Engineer: The target is a retroviral-like aspartic protease from an unclassified Nitrospira. What does its surface look like where the binder sits? The sequences we start from are these.
Target: MPSKYTKEPVFAFTASGQGLLRELVNEVVVSEAFDIKIRQTPPPEKTKTYRAIWDTGATNTCITPKVVADLNLFPSGKTTISGVTSKEEVFTYFISLGLPNKAGFPTIRVVEAKNIQGADVLIGMDVINMGDLAISNFNNQTVFSFRMPSIEKIDFAEQIKQIVSENSEKPISSRQERNRKKREKREKRKKS
Starting binder: MKKEVIVPSKDGKMRITLIKNEKGNILTVKFYRYADDEEPSSSLTTQIGPDELLNEISILFILGLARRSYGVSEKELRKLRKALKKFIKER

The two are predicted to dock like this:
Amino acid sequence: MPSKYTKEPVFAFTASGQGLLRELVNEVVVSEAFDIKIRQTPPPEKTKTYRAIWDTGATNTCITPKVVADLNLFPSGKTTISGVTSKEEVFTYFISLGLPNKAGFPTIRVVEAKNIQGADVLIGMDVINMGDLAISNFNNQTVFSFRMPSIEKIDFAEQIKQIVSENSEKPISSRQERNRKKREKREKRKKS
Amino acid sequence: MKKEVIVPSKDGKMRITLIKNEKGNILTVKFYRYADDEEPSSSLTTQIGPDELLNEISILFILGLARRSYGVSEKELRKLRKALKKFIKER
């Protein structure tokens, strides 16, 4: 189970890039694993930041050999992963993984991956399952947000069903949606 | 509360805009690849709080992005770190 760095009930971050993104990325902080009973956060001087890619197709969170070397990590064991054509044994490690939402995993078992395209951490479903991940591409800008813990079911099909029912009863169908788009367009064009 | 910082980067000079909500518990950081850009090339919005050690961890994410995506030197990262700490504590 992930542990929180603070007592706040829900931790969230939102990140965006320029235009549509081909991958969801953000910086994460990594150190060797630590015991939350002994300390509340990893020491900053023993912590490094890495580019992380979010991948819902990955069961396990992964790190590259660069992370292992940088942090002098010692293997915690081996596990078998299945590729498209073969099975292979890979080393596992215990690390501390910090996310921008002040939430972190003082201890998480990760798998070593030889290469993570353009990144050193791959965030898999083991992490994603701890919260709610949302992605939108409104007005050709990818925005993604993650929060921990999970606090609600998100069901776009149910939302659309409700919208269709309301529009059938009231022909003024999208004034609020047009106003939202105007606000987002205005914000997108502002210097900030 | 808003503050802008111009930072030397691999691409010349970038602009980093720091925005804190009225309660002081939400920080938005916008990164502009060139100081004159109208739109940010990346943005991060996250919670901050009274615990200075946890805010320090949040600062590490911002510095990591500046280093990796914008090529900000370690010297300039130290200056940015000080500016971030000061801004987070200001009212």

Analyst: Mostly strands with loops beside them. Target residues F11 to S16 form a strand edge, and the binder's strand, S41 to Q47, pairs with it through backbone hydrogen bonds. The binder's first helix, roughly L53 to R68, lies over a greasy patch made by target V28, V29, L99 and P100. Around that patch are target T41, P42 and P44, and the charged E27, R51 and K102. All of this, binding included, comes from a structure prediction model; no assay has measured any of it.

Engineer: The first step is a single mutation, E39D, in the loop before the binder's strand. What happens?

Analyst: The variant is predicted to bind more weakly, so E39 stays. E39 has no lasting contact with the target, and the charge is unchanged. With D39 the model is no longer sure where the binder sits, and the contacts don't say why.

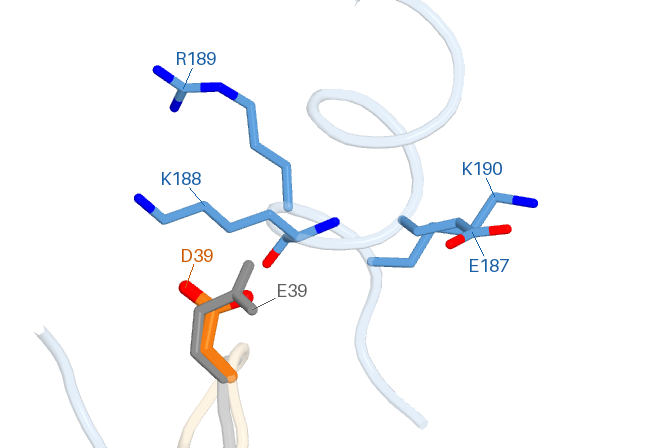
E39D laid onto the earlier design's pose, with the old side chain gray, the new one orange and target residues E187, K188, R189 and K190 blue. Throughout, dashed lines are the polar contacts of just the one model drawn; the description keeps to bonds found in a majority of the models.

Engineer: Next, two mutations together: S41Q in the strand and L54S at the start of the helix.

Analyst: This pair is predicted to bind more tightly and becomes the running best. Q41 keeps the backbone hydrogen bonding with target Q18. L54 lay against target T41, while S54 only grazes target K102. A small polar side chain may suit those polar neighbors better than leucine, but the step doesn't separate the two mutations.

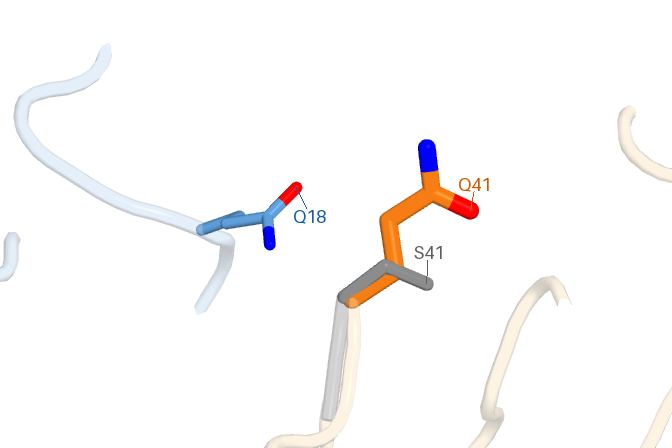
Close-up of S41Q beside target residue Q18.

Engineer: Now L65R, further along the helix. Does a positive charge help there?

Analyst: No, it is predicted to bind much more weakly, and L65 is kept. L65 rests on target E27. Arginine's charge is opposite to that of E27, yet the predicted placement falls apart. Losing a nonpolar side chain is the likelier cost.

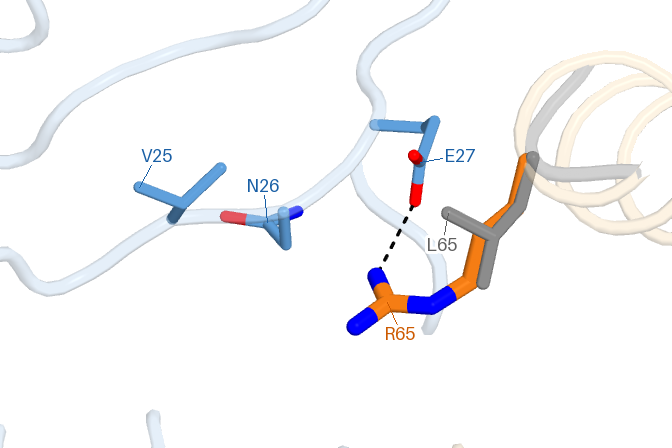
Close-up of L65R near target residues V25, N26 and E27.

Engineer: The same position again, with a neighbor: L60I and L65K, both in the helix.

Analyst: Much weaker binding is predicted, and the running best is unchanged. L60 lies against target P44 and L65 against target E27; with both replaced, no reliable placement remains. K65 repeats the swap of a nonpolar side chain for a charged one, which may be the main cost. L60I can't be judged from this pair.

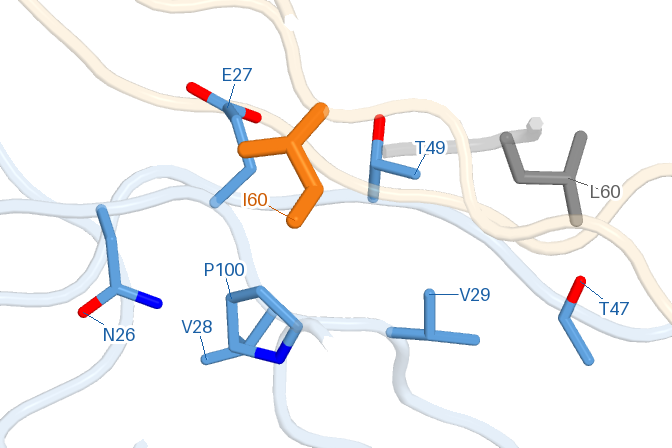
L60I laid onto the earlier design's pose, with target residues including V28, V29, T47 and P100.

Engineer: Then S43P in the strand, with S54W in the helix.

Analyst: The pair is predicted to bind much more weakly and is dropped. S43 shares backbone hydrogen bonds with target S16, and proline's backbone is less able to form them, which may explain the lost placement. S54 touched target K102 only lightly, so the share owed to tryptophan is unknown.

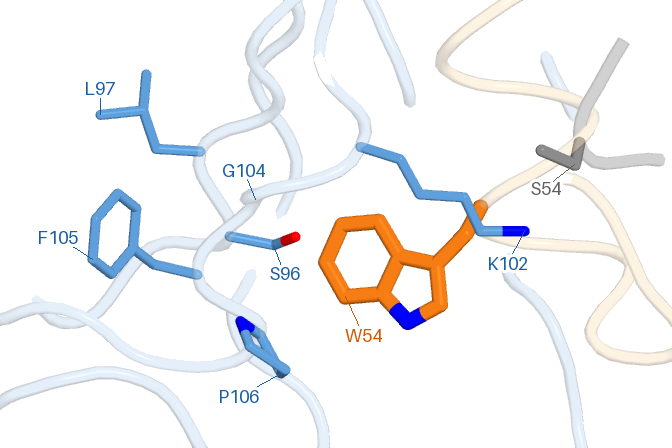
Close-up of S54W with target residues including L97, K102 and F105.

Engineer: What about T45I in the strand together with L60F in the helix?

Analyst: Again, binding is predicted to be much weaker, and neither mutation is carried forward. T45 bonds to target T14 through its backbone, which isoleucine also has, so that contact alone doesn't explain the failure. L60 sits on target P44, where phenylalanine is bulkier. The step can't say which mutation does the damage.

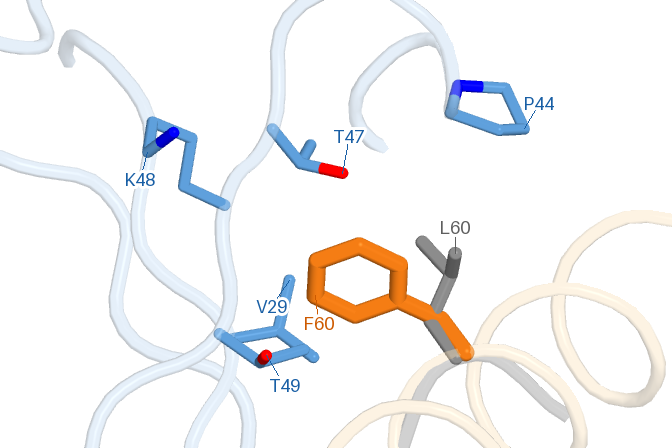
L60F laid onto the earlier design's pose, with target residues V29, P44, T47, K48 and T49.

Engineer: Two helix mutations next: L65K and R68W.

Analyst: They are predicted to bind much more weakly, so L65 and R68 both stay. R68 forms a salt bridge with target E27, hydrogen-bonds to the backbone of target T49 and lies along target Y50. Tryptophan has no charge to offer E27, a plausible loss, but K65 may contribute as well.

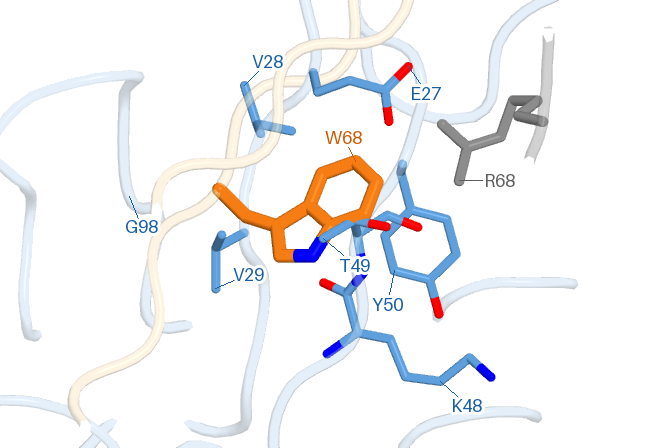
R68W laid onto the earlier design's pose, with target residues including E27, T49 and Y50.

Engineer: L53D and E56Y come together, both near the start of the helix.

Analyst: The pair is predicted to bind more tightly and is the new running best. L53 lay against target T41 and P44, and D53 now only brushes T41. E56 barely reached P44, whereas Y56 covers target T41, P42 and P44. An aromatic ring suits prolines, so Y56 may drive the gain, though no variant tests it alone.

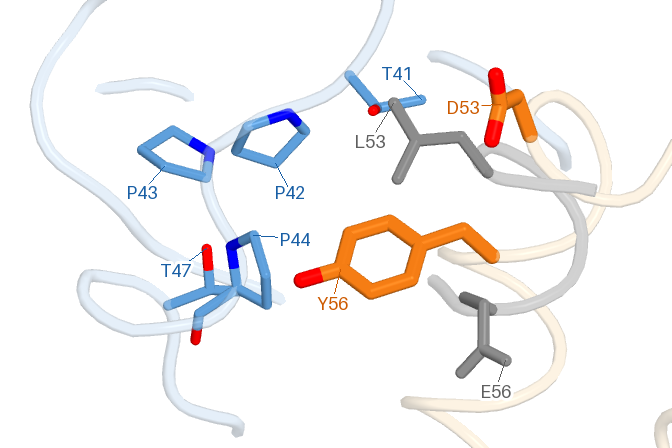
Close-up of E56Y and L53D with target residues T41, P42, P43, P44 and T47.

Engineer: Now P50I, in the loop before the helix, and F61N, in the middle of the helix.

Analyst: Predicted binding is much weaker, and the running best stands. P50 has no steady contact with the target. F61 covers target E27, V28, V29, G98, L99 and P100, a mostly nonpolar patch where asparagine's polar side chain is probably a poor match. Because P50I came along, that remains a likely reading and no more.

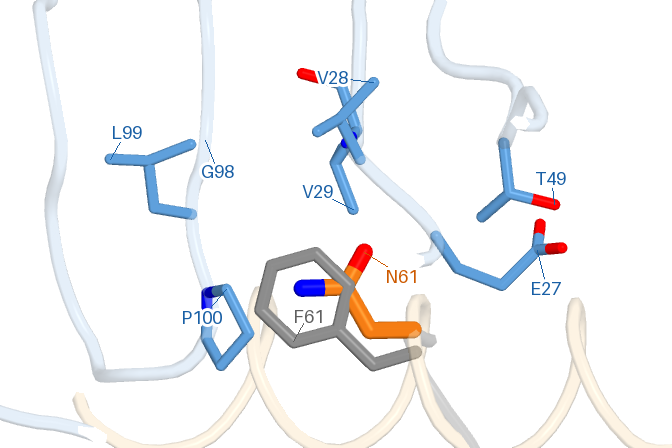
F61N laid onto the earlier design's pose, with target residues including V28, V29, L99 and P100.

Engineer: F61 once more, alone this time: F61I.

Analyst: This one is predicted to bind much more tightly, and it becomes the running best. I61 still covers target E27, V28, V29, L99 and P100, but not G98, and Y56 loses its contact with P44. Fewer contacts don't explain a gain; perhaps the smaller nonpolar side chain simply fits better. The credit is clear, since nothing else changed.

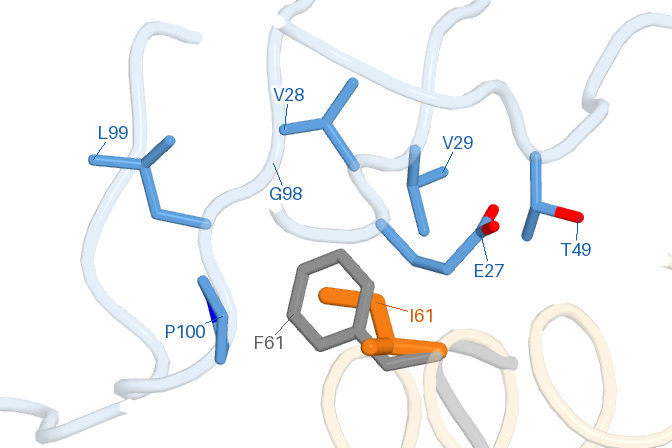
Close-up of F61I with target residues E27, V28, V29, T49, G98, L99 and P100.

Engineer: On that background, L60V and L65R in the helix.

Analyst: Much weaker binding is predicted, and both leucines remain. L60 now rests on target V29, and L65 just touches target E27. L65R also failed alone on an earlier background, so the charged side chain is a reasonable suspect. The effect of L60V stays hidden.

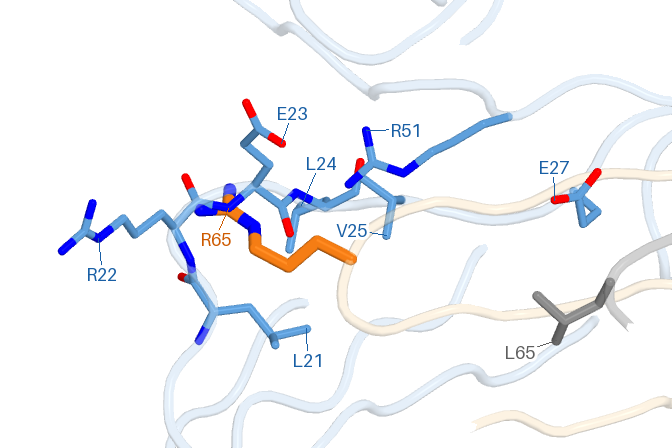
L65R laid onto the earlier design's pose, with target residues including L24, V25, E27 and R51.

Engineer: S54R and G64I are next, at opposite ends of the helix's contact face.

Analyst: The two are predicted to bind much more weakly, so S54 and G64 are kept. S54 lies against target K102, and arginine would bring a like charge there, a plausible cost. G64 only skims target E27 and T49, and isoleucine is far larger, so either mutation could be to blame.

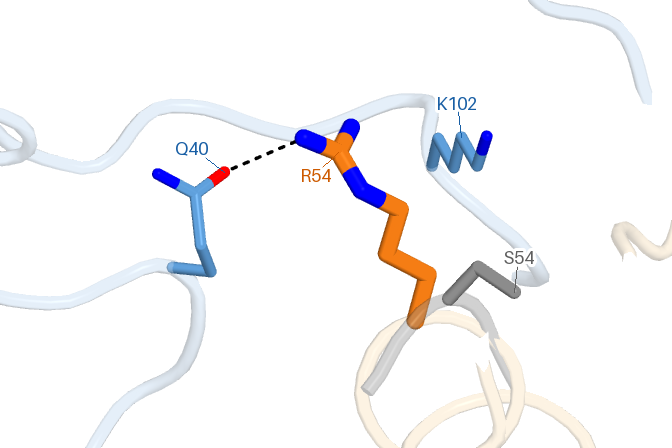
Close-up of S54R with target residues Q40 and K102.

Engineer: A milder pair: T46S in the strand and S69D late in the helix.

Analyst: Predicted binding is about the same, and the running best stays as it is. S46 keeps the side-chain hydrogen bond to the backbone of target P100 and also touches target F13. Neither S69 nor D69 holds a steady contact. R68 shifts toward target T49 and Y50, without a visible benefit. Serine seems able to do threonine's job here, since both carry a hydroxyl.

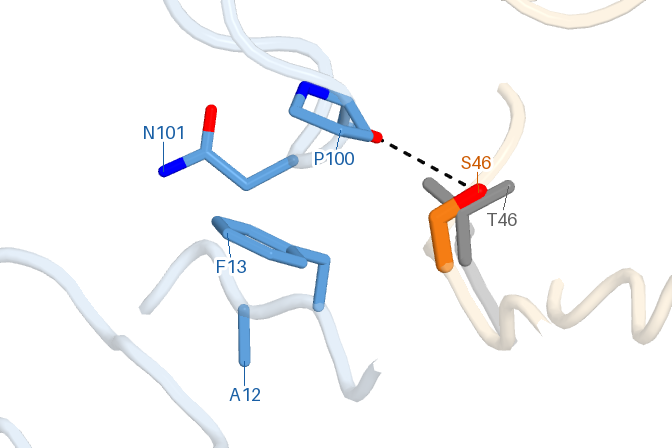
Close-up of T46S with target residues A12, F13, P100 and N101.

Engineer: Then D53E and R68W, both in the helix.

Analyst: The pair is predicted to bind more weakly, and D53 and R68 stay. D53 lies against target T41, while E53 only grazes Q40 and T41. R68 has its salt bridge with target E27, despite the like charge of R51 nearby; W68 merely brushes E27. Losing that charge pairing is a plausible cause, with D53E as a possible contributor.

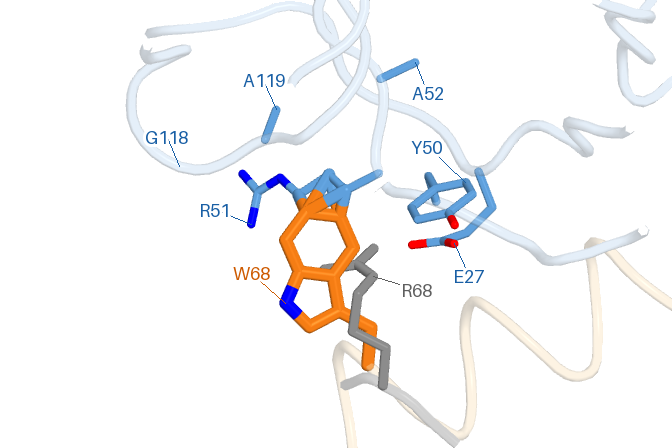
Close-up of R68W with target residues E27, Y50, R51, A52, G118 and A119.

Engineer: And L60P with R68F?

Analyst: It is predicted to bind much more weakly and is not adopted. L60 rests on target V29, and R68 pairs with target E27. Proline tends to disrupt a helix, which could undo the placement by itself, so R68F can't be assessed separately.

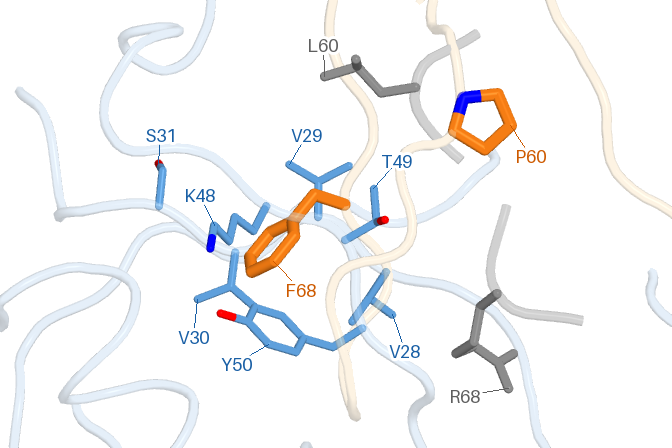
R68F and L60P laid onto the earlier design's pose, with target residues including V28, V29, T49 and Y50.

Engineer: So which design comes out best?

Analyst: The one carrying S41Q, L54S, L53D, E56Y and F61I. The model places it with confidence and predicts much tighter binding than for the start.
Best design: MKKEVIVPSKDGKMRITLIKNEKGNILTVKFYRYADDEEPQSSLTTQIGPDEDSNYISILIILGLARRSYGVSEKELRKLRKALKKFIKER

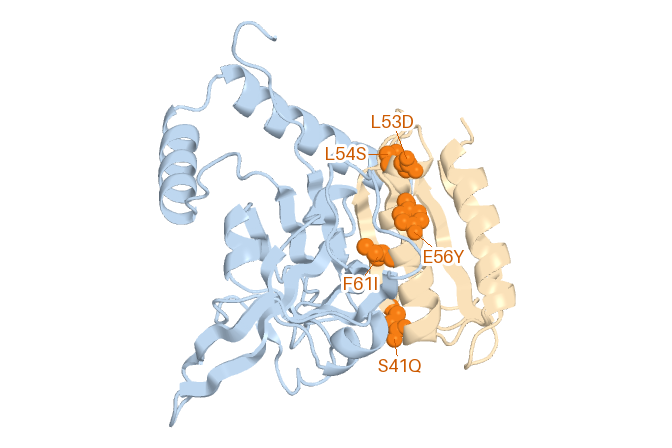
The whole final complex, with the target pale blue, the binder pale orange and the side chains that differ from the start as orange spheres.

Engineer: What does this target want from a binder, then?

Analyst: The predictions favor a strand that pairs with target T14, S16 and Q18 through its backbone, as binder positions 45, 43 and 41 do. Proline at 43 is best avoided, though it was tried only alongside S54W. Position 46 wants a small hydroxyl side chain that reaches the backbone of target P100, and Q47 bonds to the backbone of target V10 and A12.

On the helix, position 61 carries the clearest lesson: a nonpolar side chain over target V28, V29, L99 and P100, with isoleucine predicted well ahead of phenylalanine. Position 65 should stay leucine, since arginine fails there even alone. Leucine also looks safest at 60, but every alternative came with a second mutation. The same doubt covers the rest: a small polar residue at 54 near target K102, aspartate at 53 and tyrosine at 56 near target T41 and P42, and arginine at 68 facing target E27, where aromatic replacements always appeared in weaker pairs.